User: The target is acylphosphatase from Archaeoglobus fulgidus: MIALEIYVSGNVQGVGFRYFTRRVARELGIKGYVKNLPDGRVYIYAVGEELTLDKFLSAVKSGPPLATVRGVEVKKAEIENYESFEVAY

The starting binder is an antibody Fv: VH: EVQLVQSGAEVKKPGSSVKVSCKASGYIFTNVVDSWVRQAPGQGLEWMGVINSKFRSINYAQKFQGRVTITADESTSTAYMELSSLRSEDTAVYYCAREYLGSEEYEDYWGQGTLVTVSS VL: NFMLTQPHSVSESPGKTVTISCTRSSGSIDFDYVQWYQQRPGSAPTTVIYEDNERPSGVPDRFSGSIDSSSNSASLTISGLKTEDEADYYCQSRDDSTDERVFGGGTKLTVL

Backbone model:
Amino acid sequence: MIALEIYVSGNVQGVGFRYFTRRVARELGIKGYVKNLPDGRVYIYAVGEELTLDKFLSAVKSGPPLATVRGVEVKKAEIENYESFEVAY
Amino acid sequence: EVQLVQSGAEVKKPGSSVKVSCKASGYIFTNVVDSWVRQAPGQGLEWMGVINSKFRSINYAQKFQGRVTITADESTSTAYMELSSLRSEDTAVYYCAREYLGSEEYEDYWGQGTLVTVSS
Amino acid sequence: NFMLTQPHSVSESPGKTVTISCTRSSGSIDFDYVQWYQQRPGSAPTTVIYEDNERPSGVPDRFSGSIDSSSNSASLTISGLKTEDEADYYCQSRDDSTDERVFGGGTKLTVL
């Protein structure tokens, strides 16, 4: 189990990105949350097994159909307990 | 069993303010989303705003921006909605609704509603 | 914000099936989850469907939700209609750009 902070840049707000992220995370058993940042990026906090997080990151880099992902920055983070994956606002 | 109990009905004059409370009895939830929804007589539901205690965020419907203030006191499990500069069209039943985050089971709770009547 | 359009009223006989539509005016219905609420006269709303098609505990399986991306709409389907199902029904979704929650105009279901 590891935790990641993920910053997604591009045309990623107002296009269903957070809903897409929650769906993928729940299908994979990833815990954490996703939110929009004031600077136009999407922030994701994700906890899961390393191999599962690789699958999750792949999906995030693709994004939902109407998004354009131009960059993904990943940082290691401390594990915080979440019971599910939520959209924050 | 969780119950949300709202403050009692109020009669207000135009231009005044009202503050409605919504208190959980039984369980005290942390990490919850508290929404305020109103319903004018014979009309549909209208979302007013939300406070998210987990992420420490507040969001208001644009229609009410500048007139509504939503607060919470986590120590008493009480949320508040204050609406200022009241008009006759603000006459409605005001509901609080609470949803908690991170549960495998979906659970939401609605208060009984608070009738606010604005008349001269 | 977008609008969610519902028929003003629907009616059907006990034991039959009714479908209530909820059409999103702009953006995609797939941008966020759809919830459905039931409101009986004089009562607070209660949730009958969340996350497009899930039922809270205690909601009978004759209530179902669905999404049709091609018509940009959600639907609530109630089979085996009972007189107790007579109520107002509201769909609700969130605007992914503003985070505002948007209710449909509501549908009065009459069970004849």

Where does it sit?

Reply: The structures and binding outcomes here are all computed, and no experiment supports them. HC and LC mark the binder's heavy and light chains, each numbered sequentially. The LC covers the target's G14–G16 loop and the helix carrying R18, Y19 and R22. The HC meets target Y33, Y82, A88 and Y89.

User: The first candidate is LC Y33M/D96Y/D99L. LC Y33 rests against target Y19 and R22, LC D96 hydrogen-bonds to the target's G14–G16 backbone, and both aspartates pair with target R18. Does it hold on as well as before?

Reply: No, it is predicted to hold on far less well, so the start stays. No reliable pose emerges. Removing both partners of target R18 is a plausible cause, though the replacements cannot be separated.

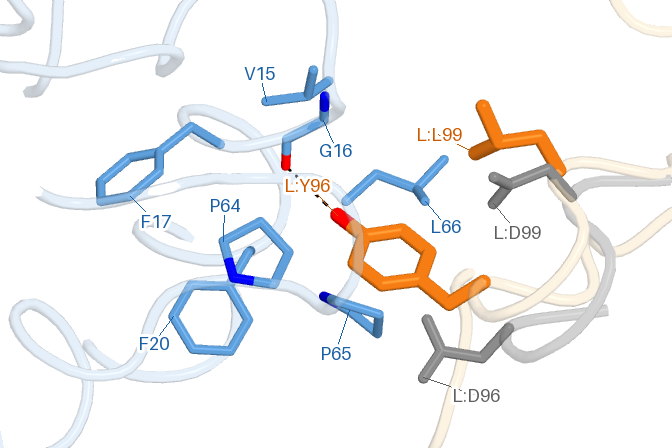
LC D96Y/D99L near target V15, G16 and F17, with the old binder overlaid on the new pose, old side chains gray, new ones orange and target residues blue. Throughout, dashed lines are the polar contacts of just the one model drawn; the discussion ignores those that don't recur across predictions.

User: LC S97 only grazes target G14. How would binding shift with LC S97L?

Reply: It would probably strengthen, making this the best design so far. The leucine lies against target Q13 and G14, likely covering loop surface that serine is too small to reach.

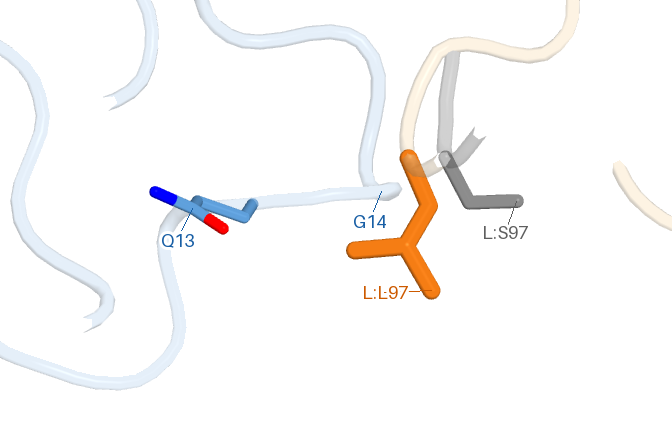
LC S97L beside target Q13 and G14.

User: Suppose HC L101Y and LC E51W/D95Y are added. HC L101 brushes target E86, LC E51 forms salt bridges with target R22 and R26, and LC D95 has no lasting contact. Is this a poorer binder?

Reply: Yes, a far poorer one in the prediction, and it is dropped. LC W51 lies against both arginines but cannot balance their charge, which may explain the loss. HC Y101 only skims the target and LC Y95 stays clear, although HC Y100 gains a hydrogen bond to target E83.

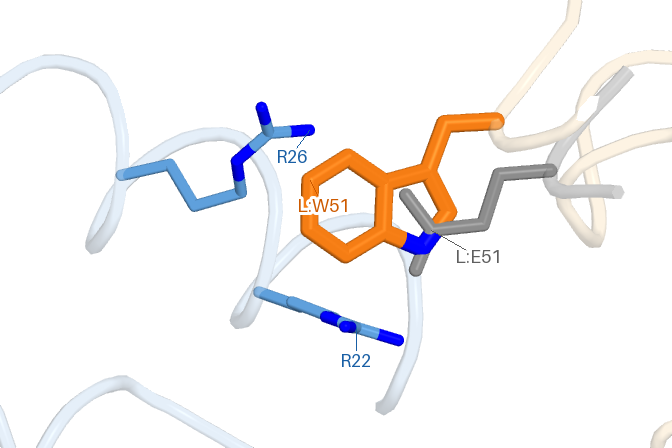
LC E51W with target R22 and R26.

User: HC F55 sits against target Y33 and A88, the HC G102 backbone hydrogen-bonds to target E86, and LC R94 leans on target Y89. What happens with HC F55V/G102L plus LC R94D?

Reply: Binding likely goes down sharply, so none is kept. HC V55 still reaches target Y33 and A88, but HC L102 loses the backbone bond and LC D94 leaves target Y89. Either loss could matter, despite new HC packing on that tyrosine.

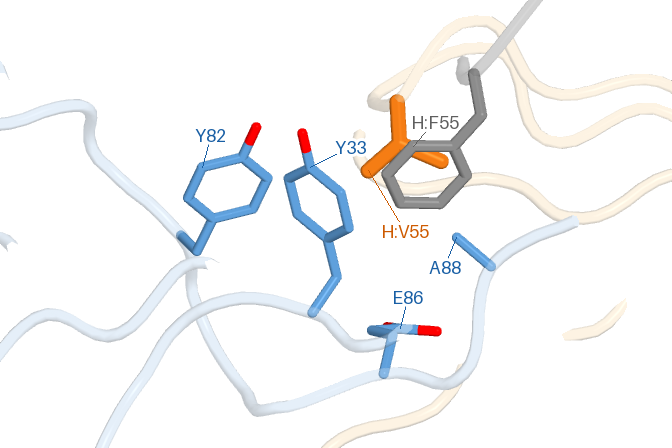
HC F55V among target Y33, Y82, E86 and A88.

User: LC D30 hardly reaches target Y19. Tell me what LC D30G does to affinity.

Reply: It leaves predicted affinity about unchanged and is not adopted. Glycine makes the same faint contact, suggesting that this side chain contributes little.

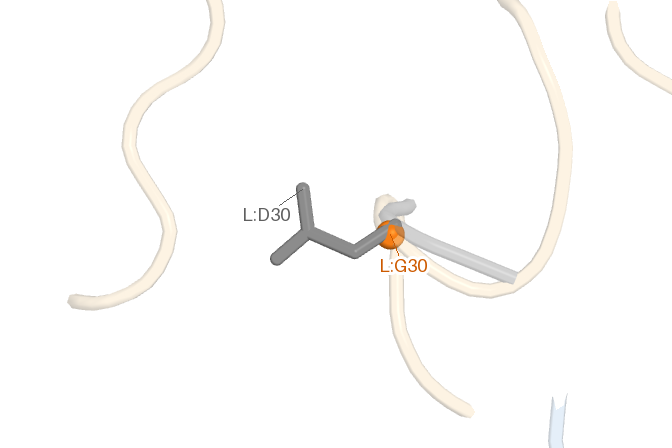
LC D30G, with no target residue near enough to draw.

User: HC L101 brushes target E86, and LC R101 hydrogen-bonds to target Y89. Claim: HC L101P with LC R101L binds about as well as the best design so far. True or false?

Reply: False; it is predicted to bind better, and both replacements carry forward. HC P101 lightly touches target S84 and E86, while LC L101 has no stable contact. Proline may stiffen its loop, but the contacts do not explain the gain.

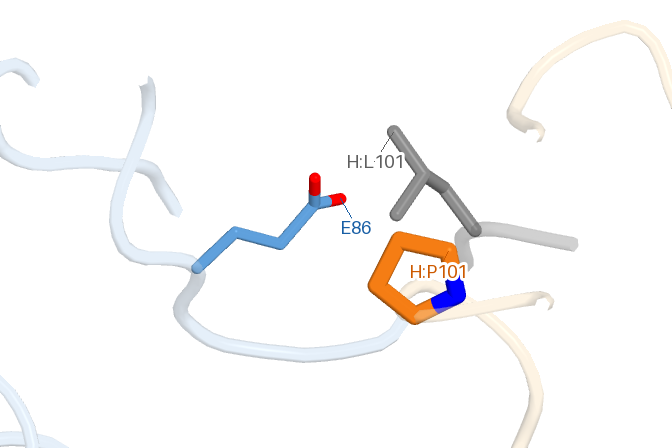
HC L101P beside target E86.

User: LC D52 hydrogen-bonds to target Y19, and LC R94 to target Y89. Does LC D52K/R94W hold on as well as before?

Reply: No, its modelled hold is far weaker, and it is set aside. LC K52 puts a positive charge near target R23, and LC W94 meets target Y89 without a hydrogen bond. Repulsion and lost polar contacts probably contribute, as salt bridges to target E86 and R26 also disappear.

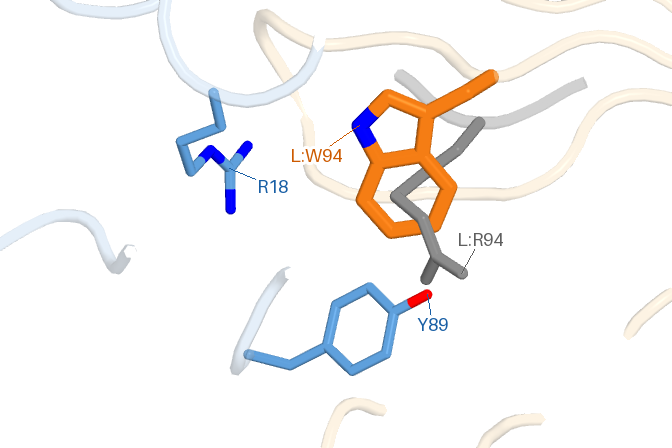
LC R94W with target R18 and Y89.

User: How would binding shift with HC K54Y and LC D30Y/D96W? HC K54 contacts target Y82 and pairs with E86, LC D30 grazes target Y19, and LC D96 grips the target's G14–G16 loop and R18.

Reply: It would likely weaken greatly, so nothing is carried forward. The pose is too uncertain to read contacts from. I suspect tryptophan cannot replace a small carboxylate against the loop backbone, but the other replacements may share the blame.

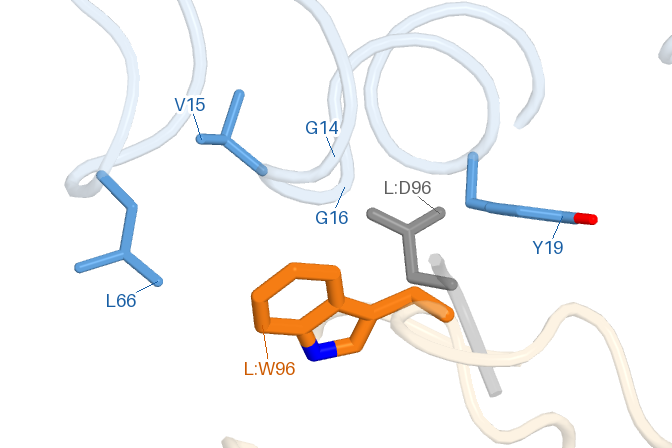
LC D96W near target G14–G16, Y19 and L66, with the old binder overlaid on the new pose.

User: LC L97 covers target Q13 and G14, and LC D99 pairs with target R18 while touching Y89. Would LC L97W/D99N make a poorer binder?

Reply: Yes, a poorer one is predicted, and it is not kept. The tryptophan reaches the same residues as leucine, while asparagine trades the salt bridge for a hydrogen bond. Either the lost charge or the added bulk could be responsible.

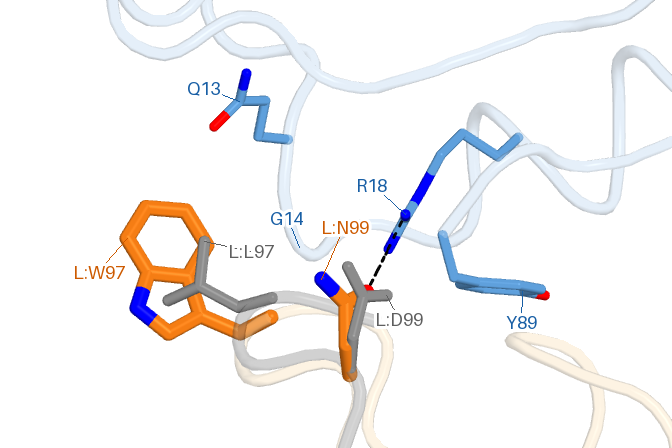
LC L97W/D99N with target Q13, G14, R18 and Y89.

User: HC S57 hydrogen-bonds to the target Y89 backbone, HC E107 has no persistent contact, and LC D30 skims target Y19. What happens with HC S57T/E107L plus LC D30G?

Reply: Binding likely goes down, so the candidate is dropped. Threonine keeps the hydrogen bond and the other positions gain nothing, which leaves the decline unexplained by contacts.

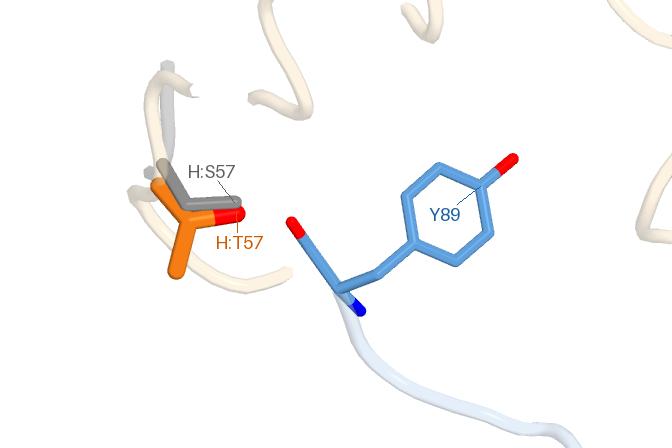
HC S57T beside target Y89.

User: HC G102 lightly touches target E83, S84 and E86, while LC D30 and D32 graze target Y19. Tell me what HC G102D with LC D30G/D32T does to affinity.

Reply: Computed affinity stays about level, and the best design so far stands. LC T32 settles against target Y19, and LC G30 brushes target R23. HC D102 meets target E83 but sits near the like charge of E86, so gains and costs may cancel.

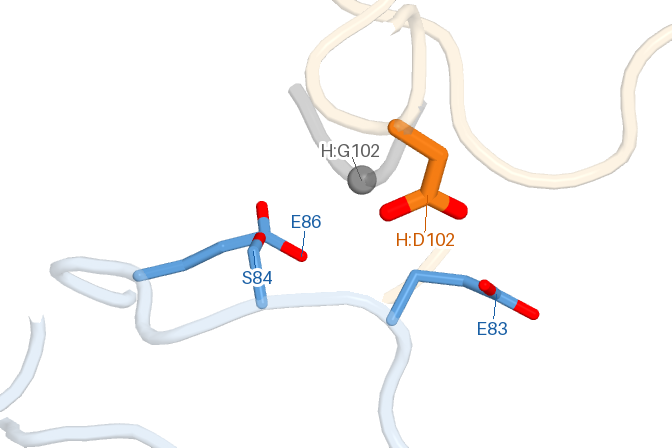
HC G102D with target E83, S84 and E86.

User: LC Y33 rests on target Y19 and R22, and LC D96 holds the target's G14–G16 backbone and R18. Claim: LC Y33Q/D96T and the best design so far bind about equally. True or false?

Reply: False; the candidate is predicted to bind far worse and is discarded. LC Q33 keeps a hydrogen bond to target R22 but loses the ring's packing. LC T96 touches target Y19 and retains a backbone bond to R18, yet gives up the loop bonds and salt bridge. Both replacements plausibly hurt.

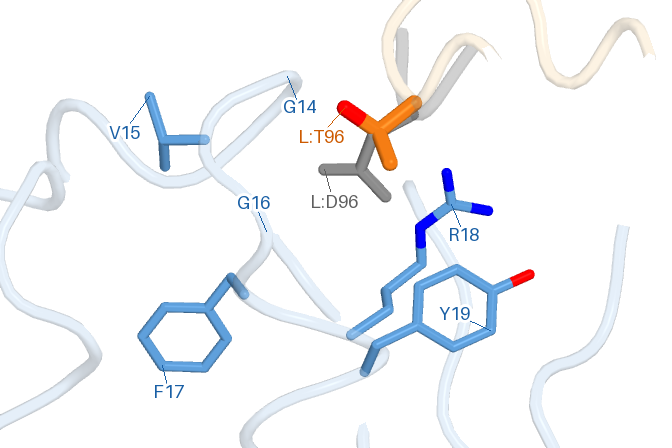
LC D96T alongside target G14 through Y19.

User: HC K54 contacts target Y82 and E86, HC S57 bonds to the target Y89 backbone, and LC D32 grazes target Y19. Does HC K54L/S57T with LC D32T hold on as well as before?

Reply: Yes, and even better by the prediction, so all three carry forward. HC T57 keeps its bond and adds packing on target Y89, while LC T32 lies against target Y19. HC L54 loses contact, HC F55 now meets target E86, and LC E51 lets go of target R26. The extra packing may outweigh the lost salt bridges, but each threonine also appears in a candidate that does not improve, so no single replacement earns the credit.

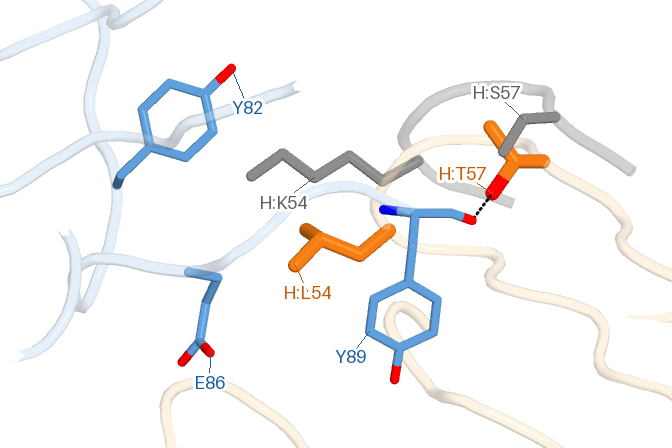
HC K54L/S57T with target Y82, E86 and Y89.

User: LC E51 forms a salt bridge with target R22. How would binding shift with LC E51T?

Reply: It would likely weaken, so glutamate stays. Threonine scarcely reaches target R22, and LC Y33 loses its contact with target R23. This lone replacement suggests that the position needs glutamate's charge, its reach or both.

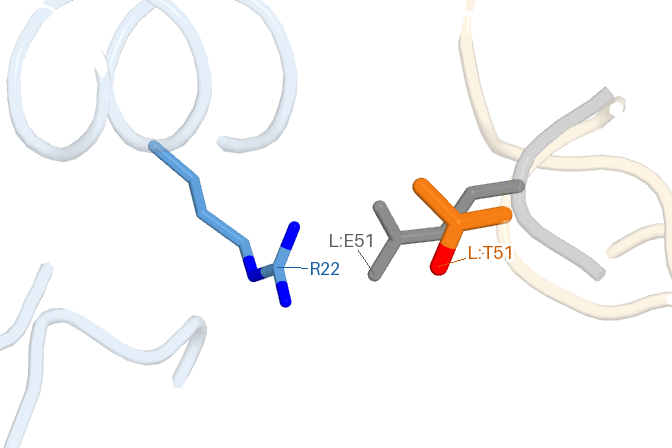
LC E51T beside target R22.

User: Suppose LC S28G/R94Y/D96I is present. LC S28 brushes target L66, LC R94 hydrogen-bonds to target Y19 and Y89, and LC D96 engages the target's G14–G16 loop and R18. Is this a poorer binder?

Reply: Yes, it is expected to be far poorer and is not adopted. There is no dependable pose to inspect, but stripping out the polar contacts of LC R94 and D96 is a likely cause.

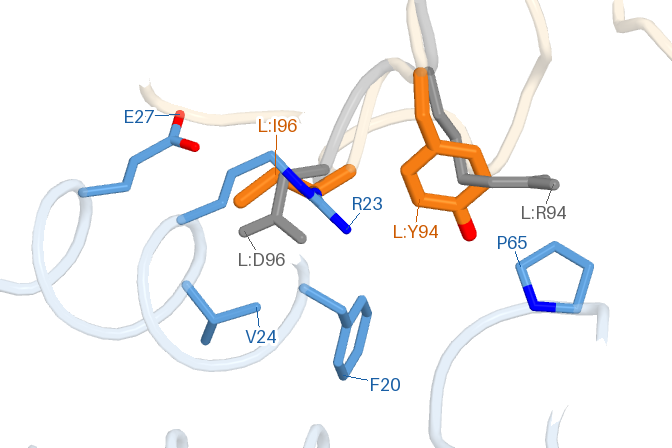
LC R94Y/D96I near target F20, R23 and V24, with the old binder overlaid on the new pose.

User: Which design is best overall?

Reply: The one carrying HC K54L/S57T/L101P and LC D32T/S97L/R101L. It is predicted to bind far better than the start, with a confidently modelled interface.

Its sequence is: VH: EVQLVQSGAEVKKPGSSVKVSCKASGYIFTNVVDSWVRQAPGQGLEWMGVINSLFRTINYAQKFQGRVTITADESTSTAYMELSSLRSEDTAVYYCAREYPGSEEYEDYWGQGTLVTVSS VL: NFMLTQPHSVSESPGKTVTISCTRSSGSIDFTYVQWYQQRPGSAPTTVIYEDNERPSGVPDRFSGSIDSSSNSASLTISGLKTEDEADYYCQSRDDLTDELVFGGGTKLTVL

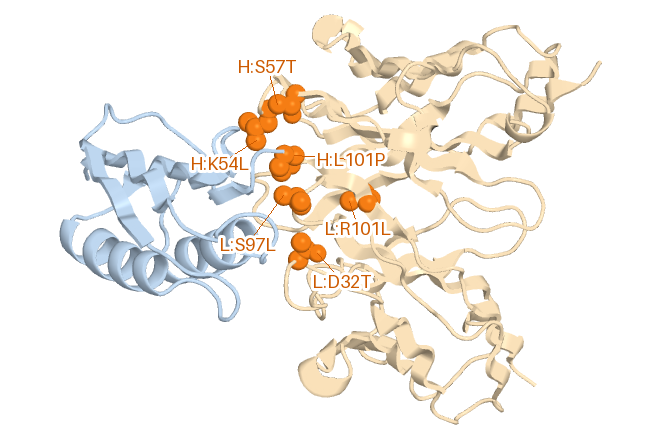
The whole final complex, with the target pale blue, the binder pale orange and side chains that differ from the start as orange spheres.

User: What does this target want from a binder?

Reply: The predictions favor acidic side chains facing its arginines: LC D96 and D99 at target R18, and LC E51 at target R22. LC D96 also hydrogen-bonds to the G14–G16 backbone, and every candidate replacing it fares far worse, though none replaces it alone.

Around those charges, they favor close packing, most clearly from leucine at LC 97 against target G14. The best design also has aromatic rings at LC F31 on target V15, G16 and L66, at LC Y33 on the target helix, and at HC F55 on target Y33 and A88. Compact LC T32 and HC T57 rest on target Y19 and Y89 respectively, while LC R94 hydrogen-bonds to both tyrosines.

They disfavor trading the paired acids for neutral or bulky residues. On the weaker evidence of combined replacements, they also disfavor losing LC Y33 or R94 and placing a positive charge beside target R23.